# Side-chain recognition between a minibinder and a DUF4279 protein

The target was a bacterial DUF4279 domain-containing protein, and the sequence used may represent a single domain of it.

Target sequence: MLNNSIEVTFYMESNDYINMREIDKILNIKNAEFYSKGDLFTSPNKKVQFIIEHSYYSFGIDKEENLNEKINKIMQKIEDIKKNLNYIFKKYKLNKELIIYSWANDEATREYKISLKQIQLLSELGIELKIIHYNI

The site spanned several β-strands and their adjoining loops, where aromatic and aliphatic side chains lay among charged ones. A helical minibinder of 91 residues met this surface with its second to fifth helices.

Starting binder sequence: MTMKDKIRESFRELGEKAGIEPDSDLYRHIDIALNQAQKEGIITSNPERSMFRFLTRSNLLAHALEANGLADFAWTLFEEFFERYAGEEEN

Predicted complex (target, then binder):
């Protein structure tokens, strides 16, 4: 049974080749998921291979139970790497999103709080905020 | 048969093989995730690209599969889907 939950993810992508391994070296984020356009994906059982068609890089916040804590943690992470993100965003043309996912099957009120400081950080970096709520 | 229908059918087959009841919330959650993926442009006429992106970018799908003990089978499902549909595109 799927429990009520909240996830937050930072995501950036391009239709162009970007060496995302170099971006990962710059950002040094554990458990980031990334591929460069043109990478050969090989499935874990090695039966399937295909060419990745978009460069992308993403990371999230693991194992927090509280929505505002997840938001605050990913925003603090973005602030901590702000200089590196500015460097990357000047060098590469990227679509950039902070995505807040939630899914629930109850009538509880949900509140997303993003402080003025956090809004200013997203705006300064050109990061779009997307909120997706699934009624399950 | 649309790409969304092909993907939906593949997950129904996985669920049936795993003994998931036909009226399980799993299938409703997968439909919700698939509809959102379509809105986001993740689902296209290219079968392998669509399934790969659905499996790797749909947060709700990943959690629904894990809640039902199916997370480990995602790449087996992708391989079967690839073998069945790869190279097909709707024009």
């Amino acid at each position: 049974m799927l429990n009520n939950s909240i996830e937050v993810t930072f995501y950036m992508e391009s239709n162009d080749y970007i060496n995302m391994r170099e971006i990962d070296k710059i950002l040094n984020i554990k458990n980031a998921e990334f591929y460069s356009k043109g990478d050969l994906f090989t499935s874990p059982n090695k039966k399937v291979q295909f060419i990745i068609e978009h460069s992308y890089y993403s990371f999230g916040i693991d194992k927090e139970e509280n929505l505002n804590e997840k938001i605050n943690k990913i925003m603090q992470k973005i602030e901590d790497i702000k200089k590196n993100l500015n460097y990357i965003f000047k060098k590469y043309k990227l679509n950039k999103e902070l995505i807040i996912y939630s899914w629930a099957n109850d009538e509880a009120t949900r509140e997303y709080k993003i402080s003025l400081k956090q809004i200013q950080l997203l705006s300064e970096l050109g990061i779009e905020l997307k909120i997706i709520h699934y009624n399950i | 048969m649309t790409m969304k229908d092909k993907i939906r059918e593949s997950f129904r087959e996985l669920g049936e093989k795993a003994g998931i009841e036909p009226d399980s919330d799993l299938y409703r959650h997968i439909d919700i995730a698939l509809n959102q993926a379509q809105k986001e442009g993740i689902i296209t006429s290219n079968p392998e690209r669509s399934m790969f992106r659905f499996l790797t970018r749909s947060n709700l799908l990943a959690h629904a599969l894990e809640a039902n003990g199916l997370a480990d089978f995602a790449w087996t499902l992708f391989e079967e889907f690839f073998e069945r549909y790869a190279g097909e595109e709707e024009n």

Nothing was measured in a laboratory: all structures were computed, and each effect was judged from the predicted interface. Every variant carried one binder mutation and was compared with the running best from which it was made.

## 1. Tryptophan in place of Arg49

With tryptophan in place of Arg49, on helix 3, the design was predicted to bind far better. Arginine had lain against the target's Glu53 and formed a salt bridge with it. The indole gave up that charge pair but spread across target residues Phe50, Ile52, Glu53 and His54, while the binder's Asn46 gained a hydrogen bond to Glu53. The broader packing probably outweighed the lost bridge. This variant became the running best.

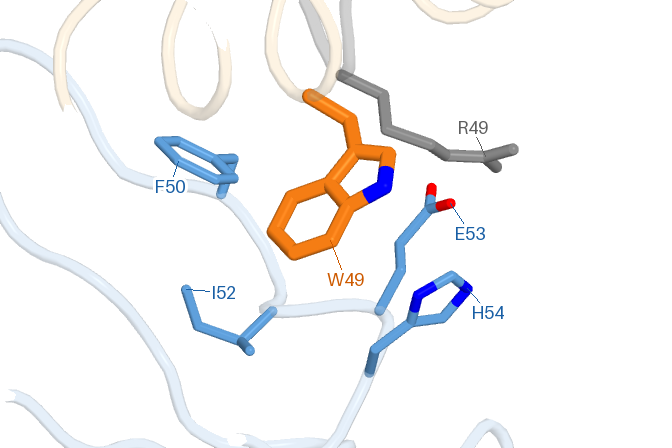
Tryptophan (orange) in place of Arg49 (gray), with target residues Phe50, Ile52, Glu53 and His54 in blue. Here and below, any dashes link polar atoms that lie close in one sampled model; the text counts only contacts that most of the models share.

## 2. Isoleucine in place of Arg57

Isoleucine in place of Arg57, also on helix 3, was predicted to be strongly deleterious. Arginine had packed against and hydrogen-bonded to the target's Tyr11, and paired with its Glu13. The variant could not be placed on the target with confidence, plausibly because a short hydrocarbon side chain could supply neither polar interaction.

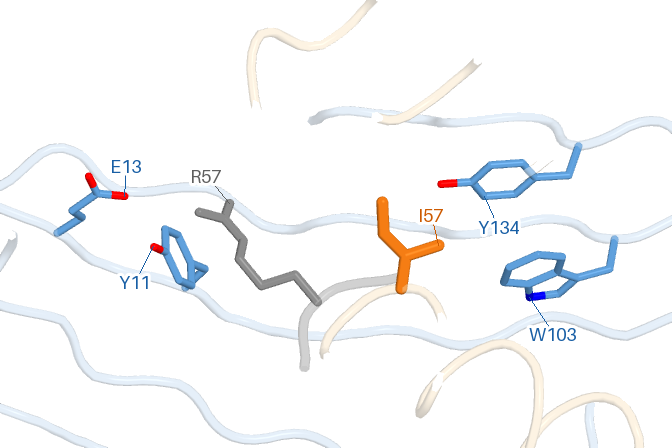
Isoleucine in place of Arg57, with target residues Tyr11, Glu13, Trp103 and Tyr134.

## 3. Isoleucine in place of Leu60

The variant with isoleucine in place of Leu60, on helix 4, was predicted to bind worse. Leucine had touched the target's Trp103, Tyr134 and Ile136, whereas its isomer retained only Tyr134. Branching nearer the backbone apparently spoiled the fit to this hydrophobic cluster. Elsewhere, binder residues Arg28 and Arg53 gained polar contacts, but the salt bridge from binder Glu40 to target Lys130 was lost.

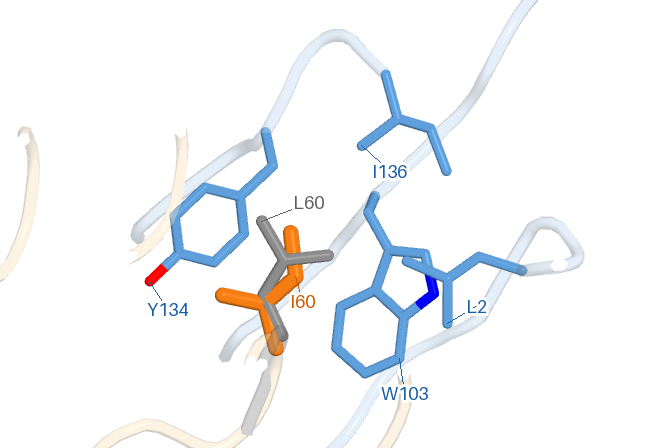
Isoleucine in place of Leu60, with target residues Leu2, Trp103, Tyr134 and Ile136.

## 4. Glutamate in place of Ala33

On helix 2, glutamate in place of Ala33 was predicted to be neutral. Alanine had only grazed the target's Tyr134, while glutamate rested against it and formed a hydrogen bond. The cost of stripping water from a carboxylate may have cancelled that gain. Alanine was retained.

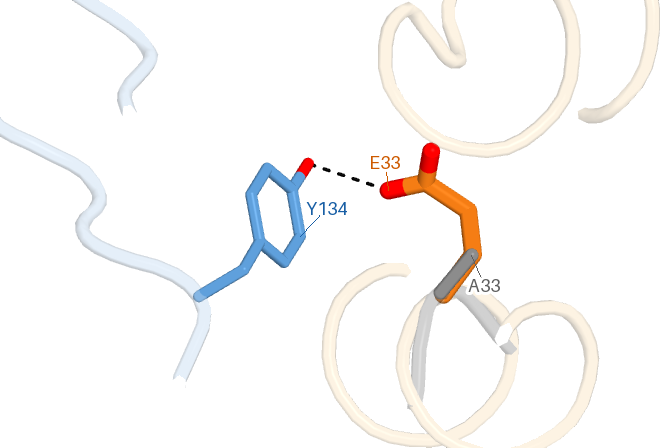
Glutamate in place of Ala33, beside the target's Tyr134.

## 5. Isoleucine in place of Trp75

Predicted binding worsened with isoleucine in place of Trp75, on helix 5. Tryptophan had covered the target's Phe41 and Pro44, and isoleucine reached only the proline. Binder Glu40 lost its bridge to target Lys130, although helix 3 picked up contacts with the target's Tyr35 and Tyr56. These mixed shifts did not establish a cause.

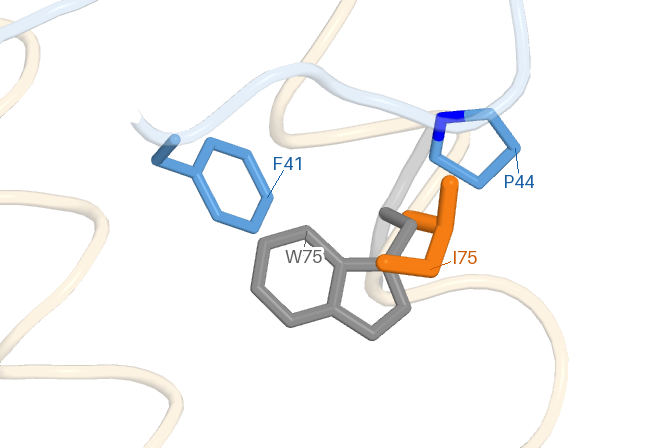
Isoleucine in place of Trp75, with the target's Phe41 and Pro44.

## 6. Arginine in place of Phe78

Arginine in place of Phe78 gave a variant predicted to bind far worse. From helix 5, the phenyl ring had rested on the target's Val48 and Phe50. Arginine lay against Phe50 and Phe41 instead, and a salt bridge between binder Glu66 and target Lys63 disappeared. Leaving the valine and bringing a charge onto a nonpolar patch were both likely costs.

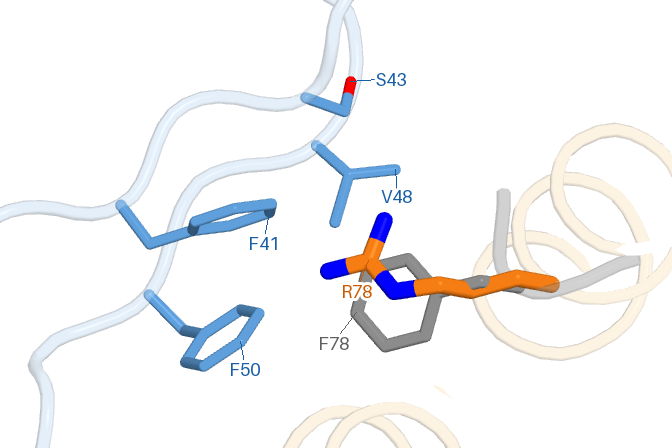
Arginine in place of Phe78, with target residues Phe41, Ser43, Val48 and Phe50.

## 7. Glycine in place of Leu60

Glycine in place of Leu60 was predicted to be severely deleterious. Leucine's packing against the target's Trp103, Tyr134 and Ile136 dwindled to faint contact with the two aromatics, and the binder's neighboring Asn59 also lost touch with Trp103. Removing the side chain probably left a cavity and may have loosened helix 4. New contacts from binder Phe52 and Arg53 did not compensate.

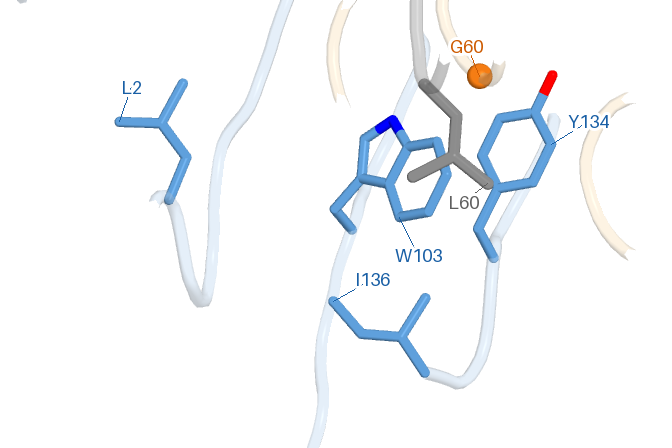
Glycine in place of Leu60, with target residues Leu2, Trp103, Tyr134 and Ile136.

## 8. Leucine in place of His29

With leucine in place of His29, on helix 2, predicted binding was essentially unchanged. Both side chains nestled against the target's Leu2 and Ile136, which suggested that histidine served here through packing more than polarity. The running best kept histidine.

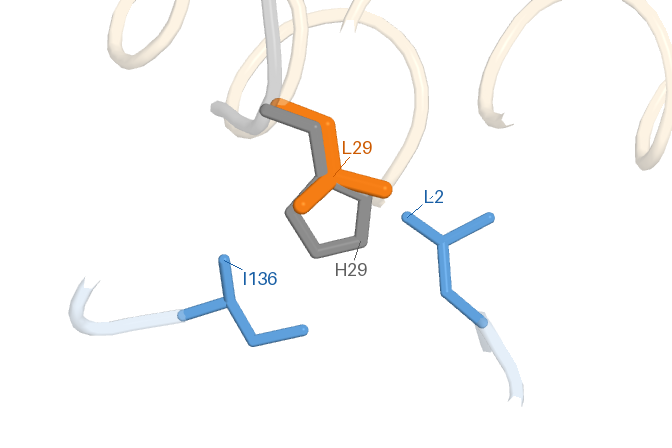
Leucine in place of His29, with the target's Leu2 and Ile136.

## 9. Methionine in place of His29

Methionine in place of His29 was predicted to be deleterious. Unlike histidine and leucine, it made no lasting contact with Leu2, Ile136 or any other target residue, though binder Phe52 gained one with target Tyr56. Hydrophobicity alone seemed insufficient, perhaps because the flexible, unbranched chain settled less readily on this patch.

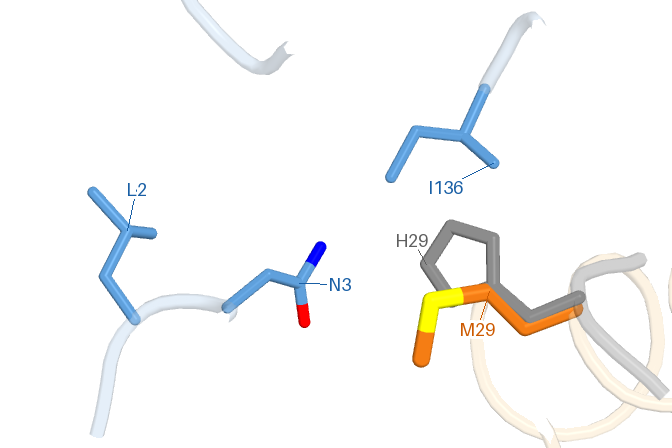
Methionine in place of His29, with target residues Leu2, Asn3 and Ile136.

## 10. Glutamate in place of Trp75

A neutral effect was predicted for glutamate in place of Trp75, and the mutation was not carried forward. Like isoleucine, glutamate kept the target's Pro44 and lost its Phe41, and the bridge from binder Glu40 to target Lys130 again vanished. Those shared losses therefore could not explain isoleucine's penalty. One possibility was that helix 5 accommodated a β-branched residue poorly.

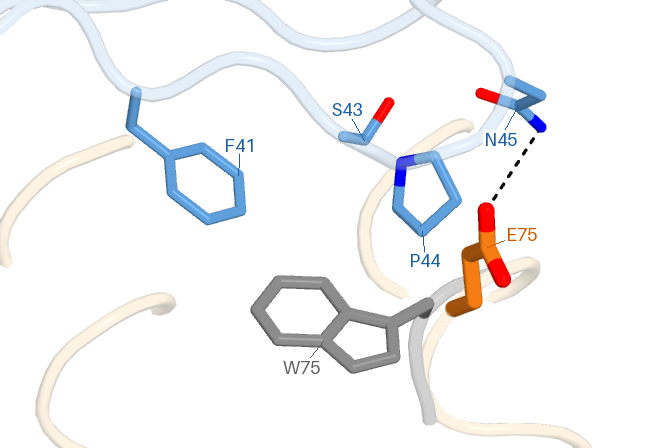
Glutamate in place of Trp75, with target residues Phe41, Ser43, Pro44 and Asn45.

## 11. Glutamine in place of Trp75

The variant with glutamine in place of Trp75 was predicted to bind about as well as the running best. Glutamine gave up tryptophan's packing and merely brushed the target's Pro44 and Asn45, while binder Phe52 reached target Tyr35 and binder Arg53 paired with target Glu13. The indole thus appeared replaceable by a polar, helix-friendly side chain, though it stayed in the design.

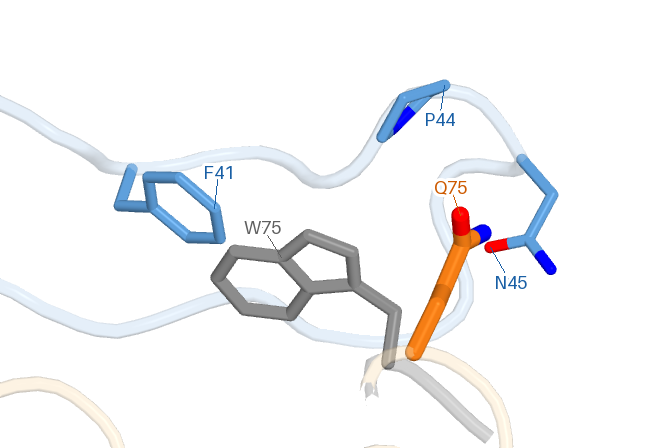
Glutamine in place of Trp75, with target residues Phe41, Pro44 and Asn45.

## 12. Valine in place of Arg28

Valine in place of Arg28, on helix 2, made no appreciable difference to predicted binding. Arginine had hydrogen-bonded to the backbone of the target's Ile136 in the starting design, but scarcely reached that residue in the running best. Valine made no consistent contact, so there seemed little to lose or gain. Arginine remained.

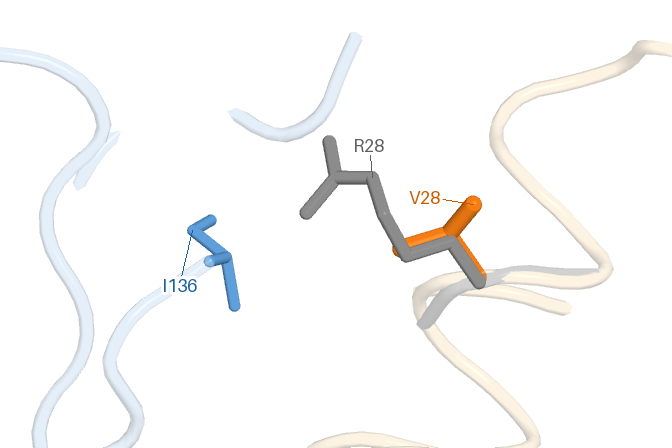
Valine in place of Arg28, with the target's Ile136.

## 13. Aspartate in place of Asn46

In a binder loop, aspartate in place of Asn46 was predicted to be deleterious. The amide had hydrogen-bonded to the target's Glu53. Aspartate, almost identical in shape, set a negative charge beside that carboxylate, probably turning attraction into repulsion. Binder Asn59 also lost contact with target Glu7, and binder Glu66 lost its bridge to target Lys63.

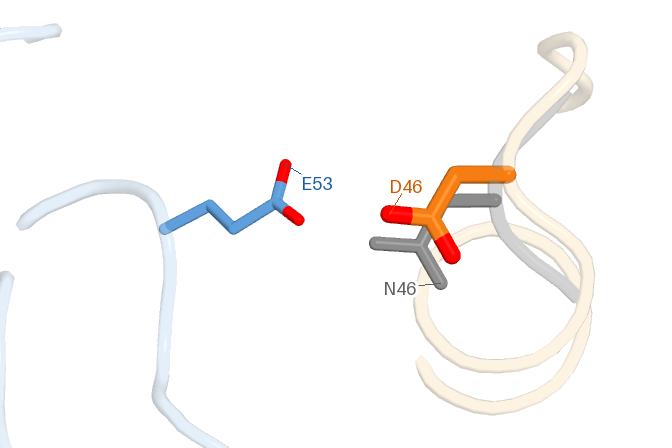
Aspartate in place of Asn46, beside the target's Glu53.

## 14. Alanine in place of Glu48

Alanine in place of Glu48, on helix 3, was predicted to be beneficial. Both residues touched the target's Phe50, and the only addition was packing between binder Glu79 and target Ser43, so the contacts explained little. A methyl group may have suited the aromatic surface better than a carboxylate, while also favoring the helix. The mutation joined Trp49 in the running best.

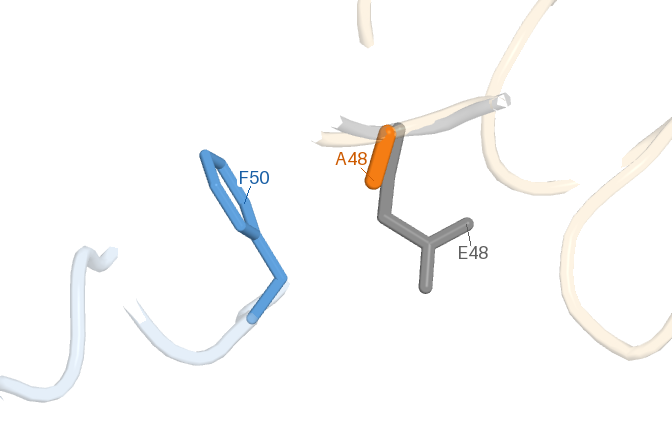
Alanine in place of Glu48, beside the target's Phe50.

## 15. Tyrosine in place of Trp49

With tyrosine in place of Trp49, the design was predicted to bind worse. Tyrosine still lay on the target's Phe50, Ile52 and Glu53, and it added hydrogen bonds to His54 and to the backbone of Glu53 and His54. Packing on His54 was lost, however, as were binder Glu40's bridge to target Lys130 and binder Glu79's packing on target Ser43. The larger ring surface appeared to be worth more than the extra hydrogen bonds.

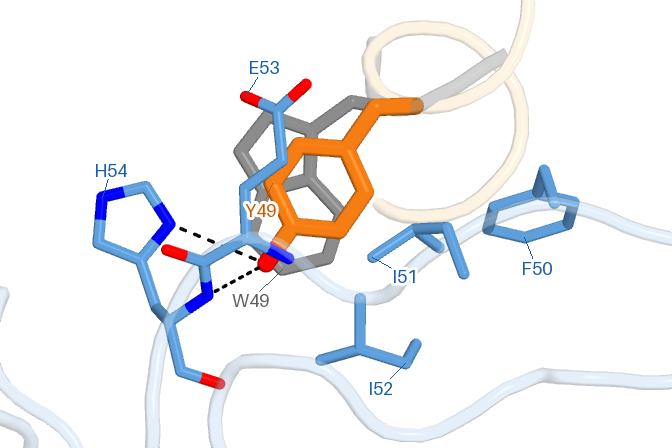
Tyrosine in place of Trp49, with target residues Phe50 through His54.

## 16. Proline in place of Asn59

Better binding was predicted for proline in place of Asn59. Proline touched the same target residues as asparagine, namely Glu7, Tyr101 and Trp103, and binder Glu66 came near the like-charged target Glu64, so the contacts did not account for the gain. The position lay at the start of helix 4, where proline's ring could plausibly preorganize the backbone without breaking the helix. The running best now carried Ala48, Trp49 and Pro59.

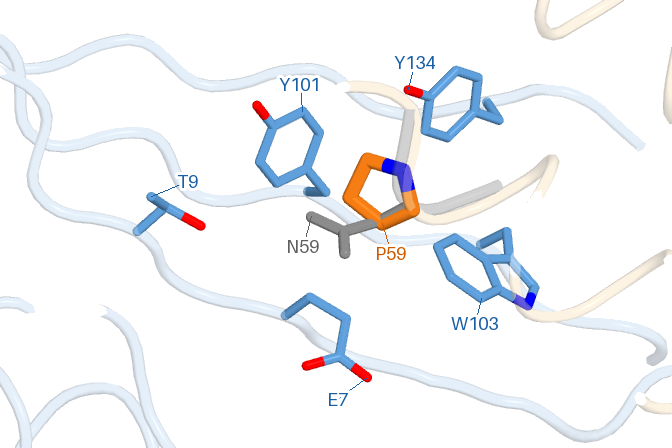
Proline in place of Asn59, with target residues including Glu7, Tyr101 and Trp103.

## 17. Glutamate in place of Arg53

Glutamate in place of the binder's Arg53, on helix 3, was predicted to be deleterious. Either side chain only skimmed the target's His54, so direct contact offered no explanation. Electrostatics may have contributed, since the arginine had paired with the target's Glu13 in several other variants and a negative charge would be less welcome nearby.

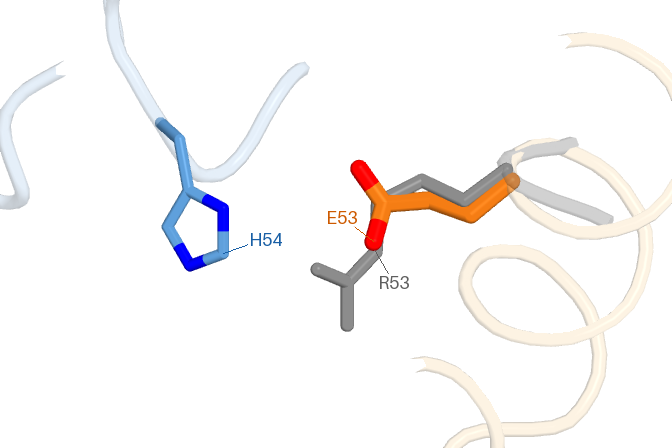
Glutamate in place of Arg53, with the target's His54.

## 18. Isoleucine in place of Pro59

Isoleucine in place of Pro59 lowered predicted binding. It kept the target's Glu7 and Tyr101 but lost Trp103. Further along helix 4, binder Glu66 and Ala67 parted from target Lys63 and Leu2, respectively, while helix 3 gained contacts with target Tyr35 and Tyr56. The pattern suggested that the binder sat differently with a bulky, branched residue at the head of helix 4.

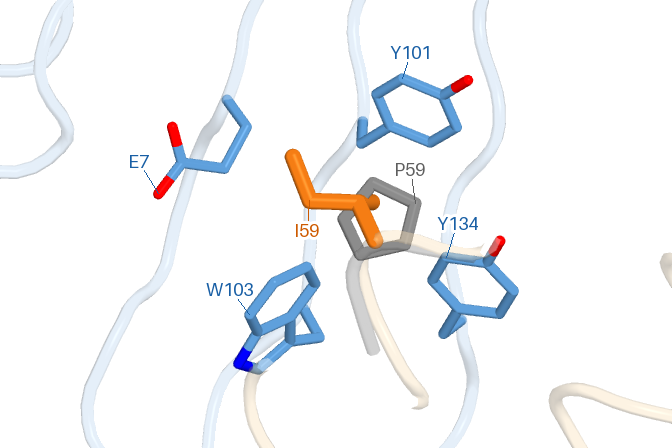
Isoleucine in place of Pro59, with target residues Glu7, Tyr101, Trp103 and Tyr134.

## 19. Glycine in place of Glu79

On helix 5, glycine in place of Glu79 was predicted to be neutral. Glutamate had hydrogen-bonded to the target's Ser43 and Asn45 and leaned on its Ser43, Lys47 and Val48, whereas glycine hardly reached this loop. The binder's Trp75 may have compensated, since it gained packing on Ser43 and a backbone hydrogen bond to Asn45. Glutamate was retained.

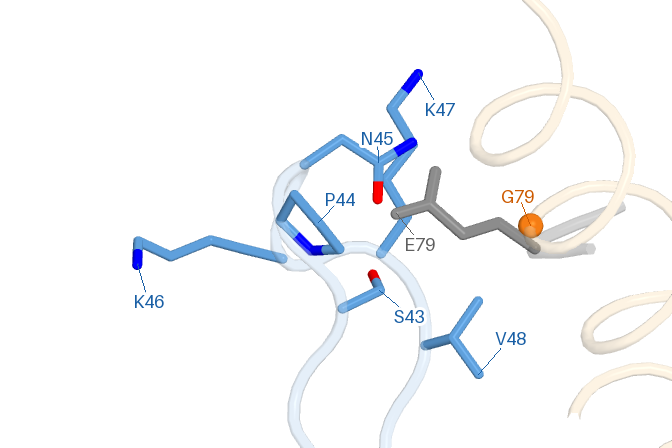
Glycine in place of Glu79, with the target loop from Ser43 to Val48.

## The resulting design and the target's preferences

The best design overall was variant 16, with alanine in place of Glu48, tryptophan in place of Arg49 and proline in place of Asn59. It was predicted to bind far better than the starting design, and its interface was modelled with confidence.

Final binder sequence: MTMKDKIRESFRELGEKAGIEPDSDLYRHIDIALNQAQKEGIITSNPAWSMFRFLTRSPLLAHALEANGLADFAWTLFEEFFERYAGEEEN

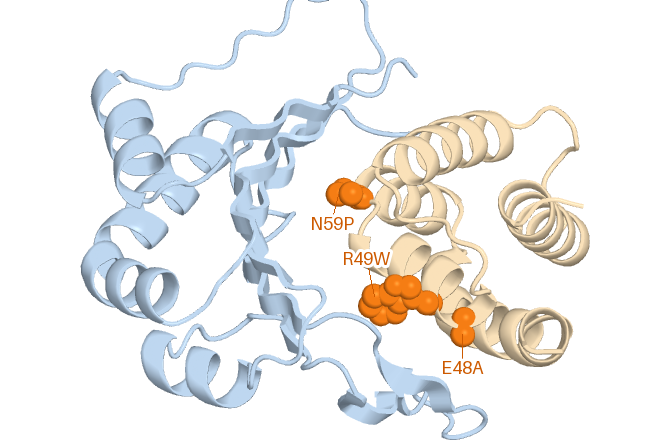
The final complex, with the target in pale blue, the binder in pale orange and the side chains that differ from the start as orange spheres.

The predictions favored well-fitted nonpolar side chains at the main packing sites. Binder position 49 preferred tryptophan to arginine or tyrosine across the target's Phe50 to His54. Position 60 called for leucine against the target's Trp103, Tyr134 and Ile136, and position 78 for phenylalanine against its Val48 and Phe50. Among polar residues, the predictions favored binder Arg57 facing target Tyr11 and Glu13, and binder Asn46 facing target Glu53.

Around these anchors, the binder fared best with a small, uncharged alanine at 48 and a rigid proline at 59, while histidine or leucine served at 29. There was more latitude at binder positions 28, 33 and 79, each of which tolerated the one mutation tried, and at 75, which accepted glutamate or glutamine.

The predictions weighed most heavily against removing the side chain at binder position 60, putting arginine at 78 or exchanging Arg57 for isoleucine. They also disfavored acidic residues at 46 and 53, methionine at 29, and β-branched isoleucine at 59, 60 and 75. Added hydrogen bonds were no guarantee of better predicted binding, and shape and local charge appeared to be the more useful guides.